# A nanobody against a PqqD family protein

The site on this PqqD family protein from Sphingomonas posed a mixed chemical problem. Strands with exposed backbone lay beside helices, and acidic side chains stood among nonpolar ones. A binder covering such a surface has to compensate the polar groups for the water it displaces.

Target sequence: MPAAMASIRYVRAKELLEAKLGDELVALDVEGGHCFGFNAVAADIWQLLDRPIAFDALHHALTGQYEVDADECRAELRSCLADLEAQGLVRIVSGDG

Starting nanobody: QVQLVESGGGLVQAGGSLRLSCAASGRTFSIFAMGWFRQAPGKEREIVGAITWSSGTTYYADSVRGRVTISRDYAQNTVYLQMNSLKPEDTAVYYCAASRNFIDPFSGNPESYTYWGQGTQVTVSS

Structure prediction before any mutation:
Amino acid sequence: MPAAMASIRYVRAKELLEAKLGDELVALDVEGGHCFGFNAVAADIWQLLDRPIAFDALHHALTGQYEVDADECRAELRSCLADLEAQGLVRIVSGDG
Amino acid sequence: QVQLVESGGGLVQAGGSLRLSCAASGRTFSIFAMGWFRQAPGKEREIVGAITWSSGTTYYADSVRGRVTISRDYAQNTVYLQMNSLKPEDTAVYYCAASRNFIDPFSGNPESYTYWGQGTQVTVSS
Repeated sequence: MPAAMASIRYVRAKELLEAKLGDELVALDVEGGHCFGFNAVAADIWQLLDRPIAFDALHHALTGQYEVDADECRAELRSCLADLEAQGLVRIVSGDG
Repeated sequence: QVQLVESGGGLVQAGGSLRLSCAASGRTFSIFAMGWFRQAPGKEREIVGAITWSSGTTYYADSVRGRVTISRDYAQNTVYLQMNSLKPEDTAVYYCAASRNFIDPFSGNPESYTYWGQGTQVTVSS
């Protein structure tokens, strides 16, 4: 259902110690001891995830910053969020609660 | 899906130089770093070095430090391995590999690399 999907938001699931390397980010999960590399696009996505944000808002922000095909950007964003979720770095919040 | 294609391998005399190339194609937006590995007959695959895609930060294994340079052409999605002062013990199949976001590629562990090329043979004769 489109309305239910539109209410789904993504947000950081962990606080990390971050160091910027130019456009890239290297971050440490102090509690878990894992180190994570973020390329330039992934770092921008991570910044936007500091508060709950819907997929379409993420997509809009990225297409406003990069010269990229909108459909390709959508596929890349879904893949990035799936990777972040698999690493436990992002969680899904449903509804507007 | 990312495809990696190595080129530039061949036969070279000891003391010589060789430049390897690795072209990446497909969905490369998920790539954080590119690495070069090598595998000599009867040995385990070992890292030669790695480079981050955006910043160009490099890492080199101690066994090759000072004799190799990794660089990239960001616009063409290509990474290079310049090898100088080659020795017979550098004879190996050289592999290009790519590490995804959210993984540490500098540990030297091949398991940190998701995508692999088919390899290119480098043979250093005495």

All structures and binding outcomes here were computed, and none was tested by experiment. Residues are numbered sequentially along each chain, without an antibody numbering scheme. Each step was compared with the working design, the best one up to that point.

## Step 1: F102→A

The F102→A variant was predicted to bind less tightly than the starting design. In the binder's CDR3, F102 had made a backbone hydrogen bond with target G37 and rested against F38, A42, C80, D83 and L84. Alanine probably left that space unfilled, although the variant could not be placed reliably.

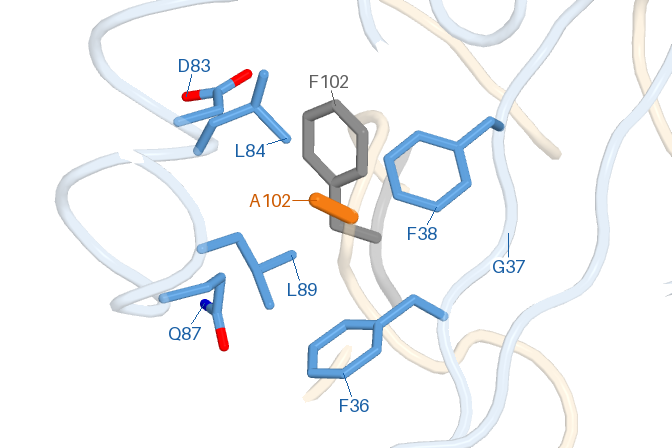
F102→A near target F38, D83 and L84, with the old side chain gray, the new one orange and target residues blue. In every panel, a dashed line is a polar contact in that particular model; some don't hold up in repeat predictions, and the text doesn't count them.

## Step 2: F32→N

The predicted effect of F32→N was to weaken binding greatly. The CDR1 ring had lain against target E24, G37, F38 and N39. No dependable structure emerged, but a small polar amide would plausibly cover that surface poorly.

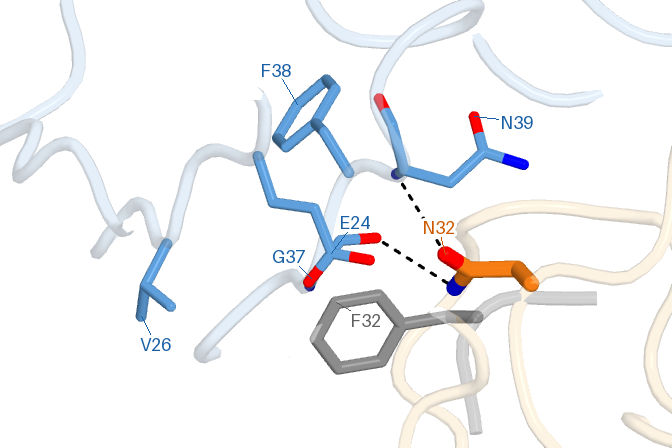
F32→N beside target E24, G37, F38 and N39.

## Step 3: N101→W

With N101→W in place, the binder fell far below the working design in predicted affinity. This CDR3 asparagine had hydrogen-bonded to the backbone of target N39 and touched A42. A bulky indole probably could not reproduce that polar fit, though its placement remained uncertain.

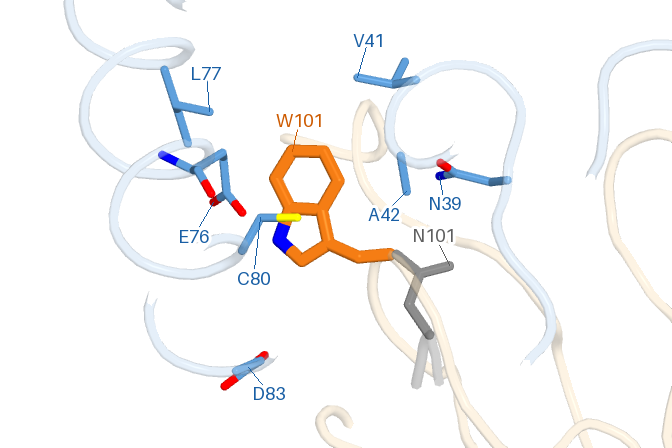
N101→W near target N39, A42 and C80.

## Step 4: F29→A/I103→D

In this binder, F29→A/I103→D boosted predicted binding, and the variant became the working design. In CDR1, A29 kept the backbone hydrogen bond to target N39 but gave up the ring's packing against E76 and S79. In CDR3, I103 had only grazed target C35, G37 and Q87, whereas D103 paired its backbone with G37. That bond may have helped, but neither mutation was tested alone.

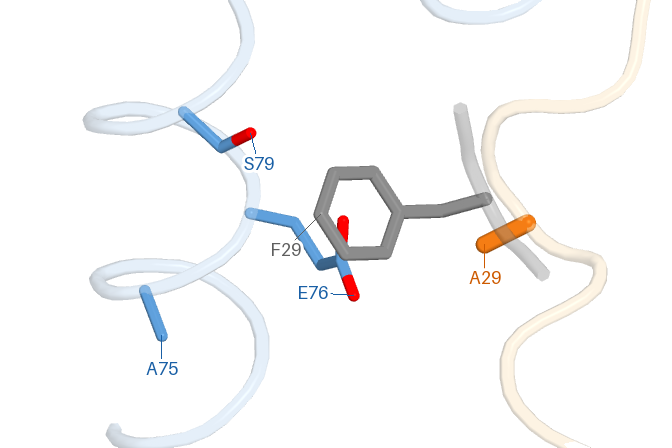
F29→A near target A75, E76 and S79.

## Step 5: D103→Y

The D103→Y variant formed a tighter predicted complex than the working design and replaced it. The backbone bond to target G37 persisted, while binder T57 gained contact with target L21, and binder F102 with target Q87. Removing a negative charge near an acidic surface may have helped, as may a small shift in how the loops sat.

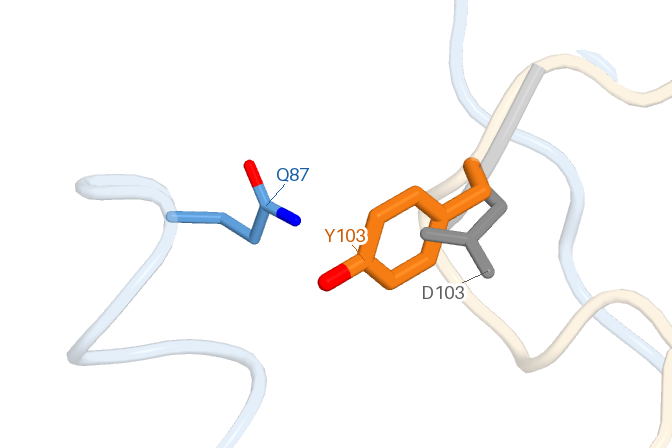
D103→Y beside target Q87.

## Step 6: I31→H/S55→R

Together, I31→H/S55→R sharply weakened computed binding and were not kept. The backbone of I31 in CDR1 had bonded to target N39, and S55 in CDR2 had held target E24 through both backbone and side chain. Arginine might have disrupted that close arrangement despite its complementary charge. Without a reliable structure or separate variants, neither mutation could be singled out.

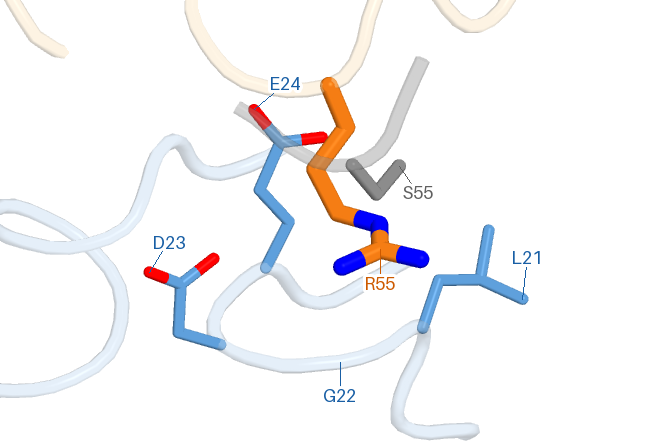
S55→R near target L21, D23 and E24.

## Step 7: S30→G/Y103→F

Carrying S30→G/Y103→F, the binder roughly matched the working design in predicted affinity and did not replace it. CDR1 position 30 only brushed target N39 with either residue, and F103 retained the backbone bond to target G37. Unless the effects cancelled, neither hydroxyl contributed much.

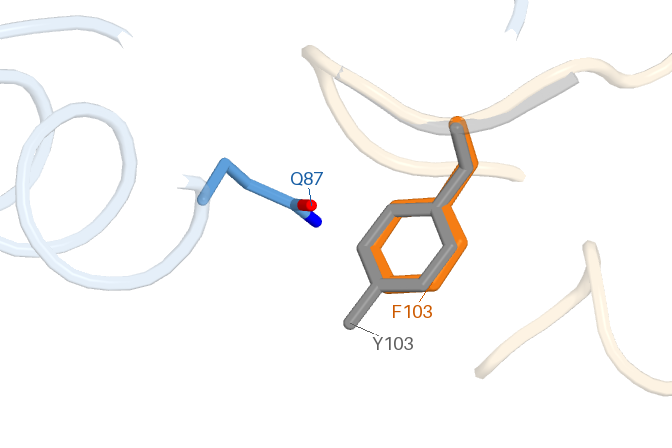
Y103→F beside target Q87.

## Step 8: F102→S

F102→S greatly reduced predicted binding. Serine kept the backbone bond to target G37 and contact with F38, but no longer reached A42, C80, D83, L84 or Q87. Binder F32 also lost its packing against target N39. The backbone bond was apparently insufficient without the ring.

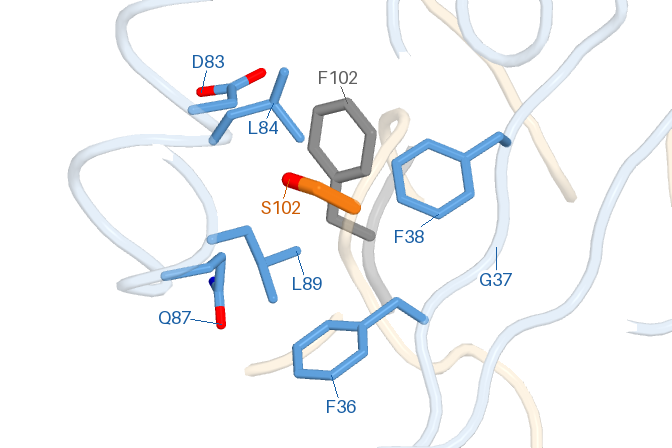
F102→S among target G37, F38, L84 and Q87.

## Step 9: F102→I

The F102→I variant was predicted to bind far less tightly than the working design. Isoleucine preserved the bond to target G37 and contact with F38, D83, L84 and Q87, but missed A42 and C80. In CDR2, T52 and the S55 backbone lost hydrogen bonds to target E24. Nonpolar character alone seemed inadequate here.

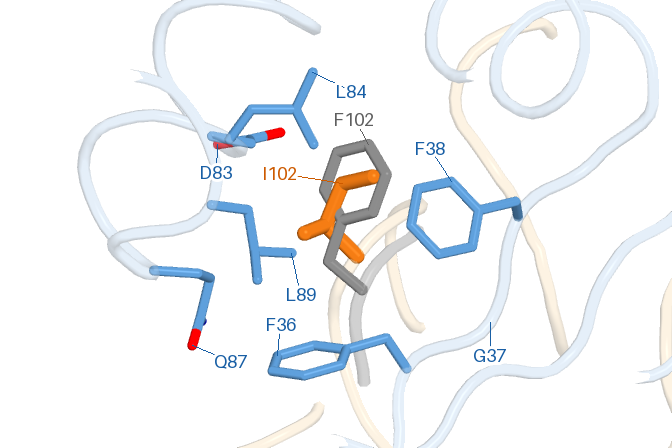
F102→I among target F38, D83, L84 and Q87.

## Step 10: F32→Y/R100→I

The computed effect of F32→Y/R100→I was a severe weakening of binding. Y32 still lay against target G37, F38 and N39 but lost E24. In CDR3, the salt bridge from R100 to target D83 gave way to a glancing contact. Losing that charge pair was a plausible cause, but the added hydroxyl could also have contributed.

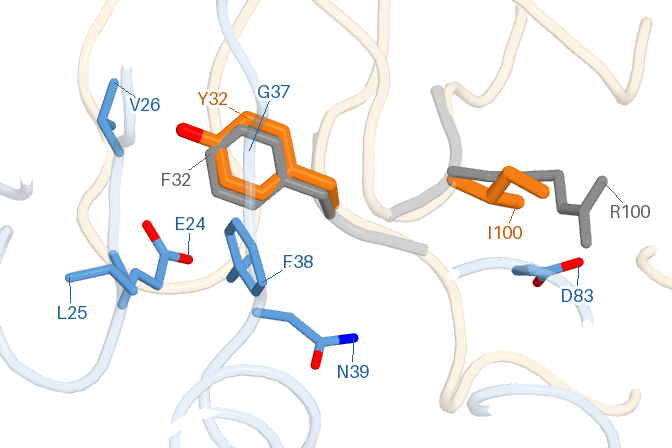
F32→Y/R100→I near target E24, F38, N39 and D83.

## Step 11: N101→V

With N101→V, predicted affinity dropped far below that of the working design. There, N101 hydrogen-bonded to both the backbone and the side chain of target N39. Valine's side chain can form no such bonds, a likely explanation, although no trustworthy structure was available to check it.

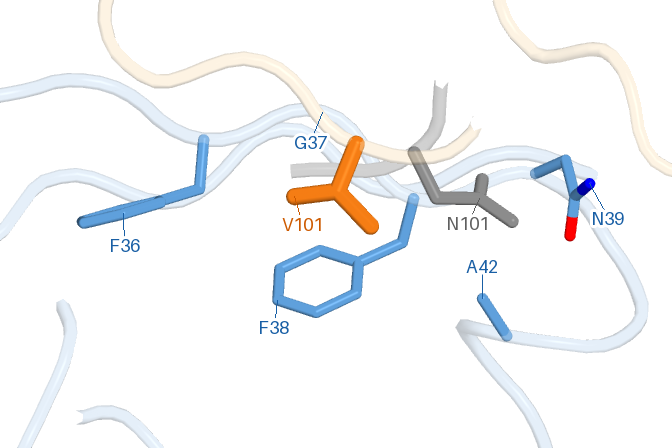
N101→V near target G37, N39 and A42.

## Step 12: F102→L

In this binder, F102→L strongly reduced modelled binding. Leucine kept the bond to target G37 and touched F36, F38, D83 and L84, but lost A42, C80 and Q87. Like isoleucine, it appeared to lack the reach and flat face of the ring.

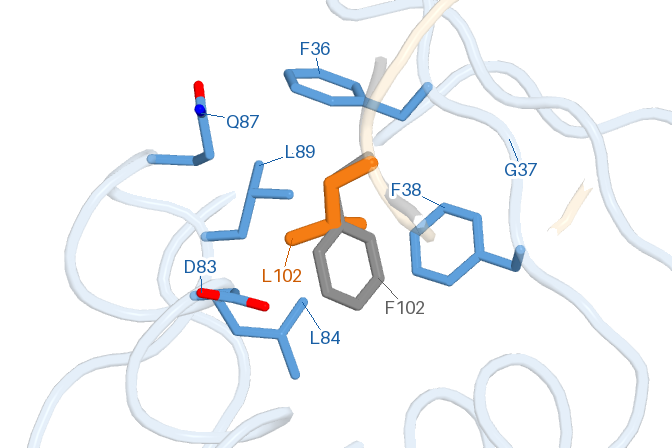
F102→L among target F36, F38, D83 and L84.

## Step 13: Y103→P

The complex with the Y103→P variant was predicted to be far weaker than that of the working design. Proline lost the backbone bond to target G37 and merely skimmed C35 and G37. Although binder F102 gained contact with target F36, binder A29 and I31 lost their bonds to target N39, and A29 left target E76. Proline's rigid ring and missing amide hydrogen probably disturbed the backbone pairing, with effects reaching CDR1.

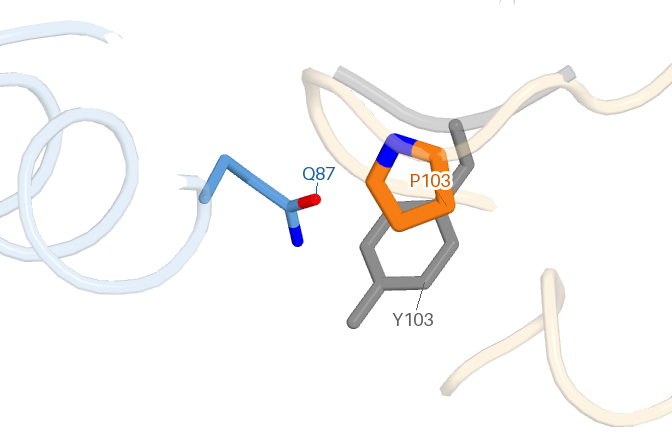
Y103→P beside target Q87.

## Step 14: A29→S

A29→S left predicted binding about as it was, and alanine was retained. Serine preserved the backbone bond to target N39 but lacked the contact with E76 that alanine made in the working design. That contact therefore seemed to matter little.

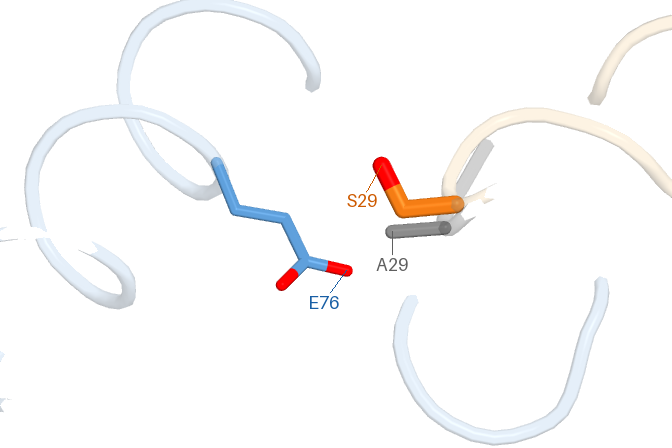
A29→S beside target E76.

## Step 15: D104→N

With D104→N in place, the binder was about level with the working design in computed affinity, so aspartate stayed. Both residues rested against target C35, suggesting that this CDR3 contact did not depend on charge.

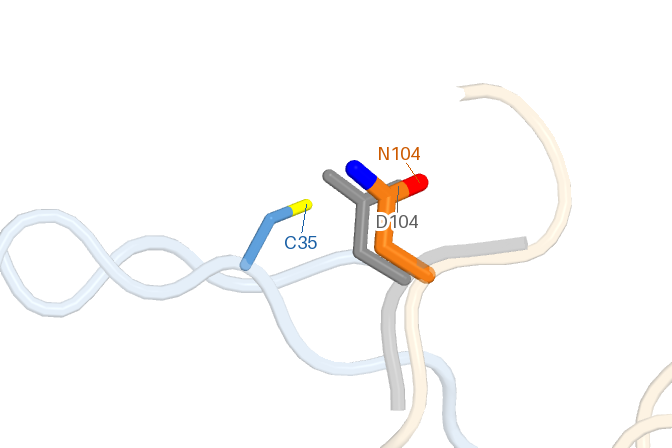
D104→N beside target C35.

## Step 16: I31→Y

I31→Y reduced predicted binding. Both residues made the same backbone hydrogen bond to target N39, so the contacts did not explain the loss.

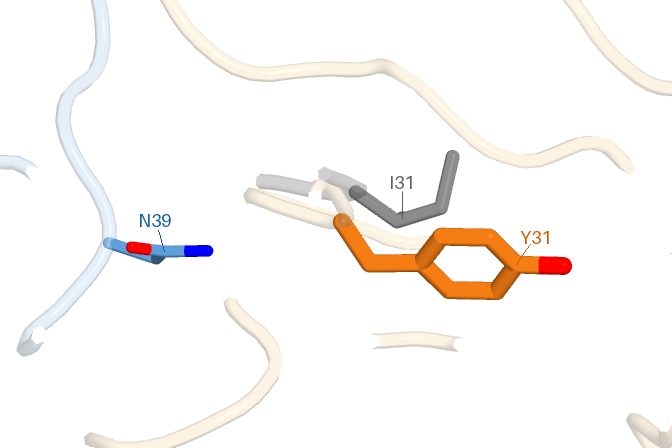
I31→Y beside target N39.

## Step 17: N101→T

The N101→T variant was expected to bind much less tightly than the working design. Threonine bonded to the backbone of target G37 and N39 and touched A42, but lost the side-chain bond and packing with N39. Binder F102 also lost contact with target Q87. A hydroxyl was apparently no substitute for the geometry of the amide.

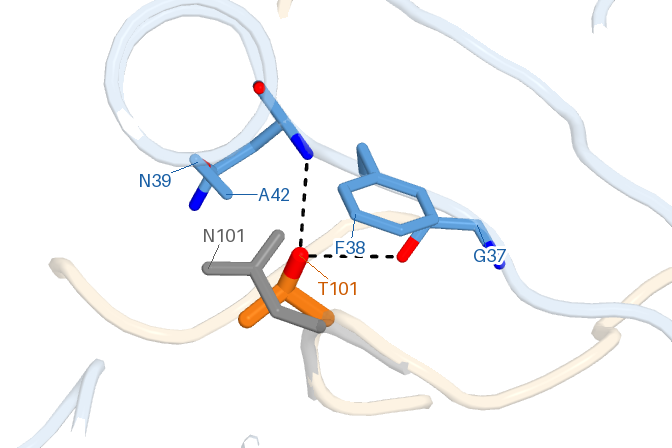
N101→T near target G37, F38, N39 and A42.

## Step 18: F102→N

The predicted consequence of F102→N was much weaker binding. The variant could not be positioned with confidence. A short polar side chain was presumably ill suited to the largely nonpolar space that the ring had filled between target F38, A42, C80 and L84.

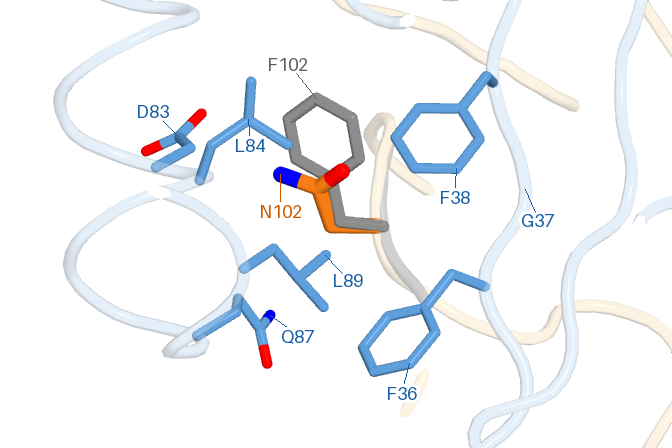
F102→N near target F38, D83, L84 and Q87.

## The resulting design and the needs of the site

The best design was that of step 5, carrying F29→A/I103→Y relative to the start. It was predicted to bind far better than the starting nanobody, and its interface was modelled with confidence.

Final nanobody: QVQLVESGGGLVQAGGSLRLSCAASGRTASIFAMGWFRQAPGKEREIVGAITWSSGTTYYADSVRGRVTISRDYAQNTVYLQMNSLKPEDTAVYYCAASRNFYDPFSGNPESYTYWGQGTQVTVSS

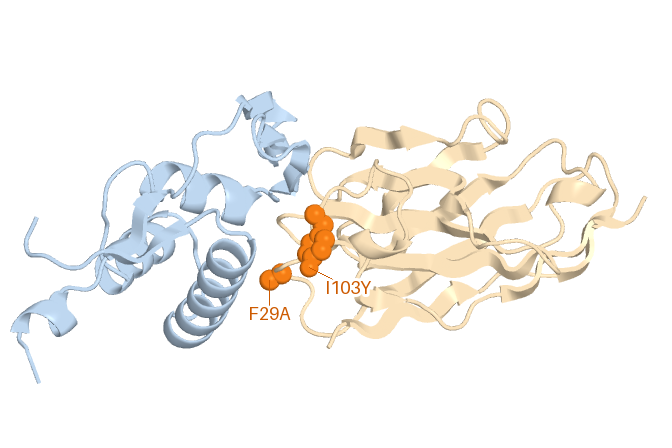
The whole final complex, with the target pale blue, the binder pale orange and side chains that differ from the start as orange spheres.

The predictions favored a CDR3 whose backbone paired with target G37 at binder positions 102 and 103. Position 102 called for phenylalanine, spanning the target's strand and helices, and small, polar and aliphatic replacements all fared worse. Position 101 called for asparagine against target N39, in preference to tryptophan, valine or threonine. At 103, tyrosine surpassed aspartate, phenylalanine appeared comparable, and proline was to be avoided.

Around this core, the favored binder laid F32 across target E24 and G37 to N39, and offered N39 backbone hydrogen bonds from positions 29 and 31. Alanine or serine served at 29, isoleucine was preferred to tyrosine at 31, and 104 needed no charge. The small hydroxyl residues T52, S54 and S55 surrounded target E24, while binder R27 and R100 formed salt bridges with target E76 and D83, respectively, though none of these was varied alone. Above all, the predictions favored keeping the binder's rings at 32 and 102, its amide at 101 and a backbone free to hydrogen-bond at 103.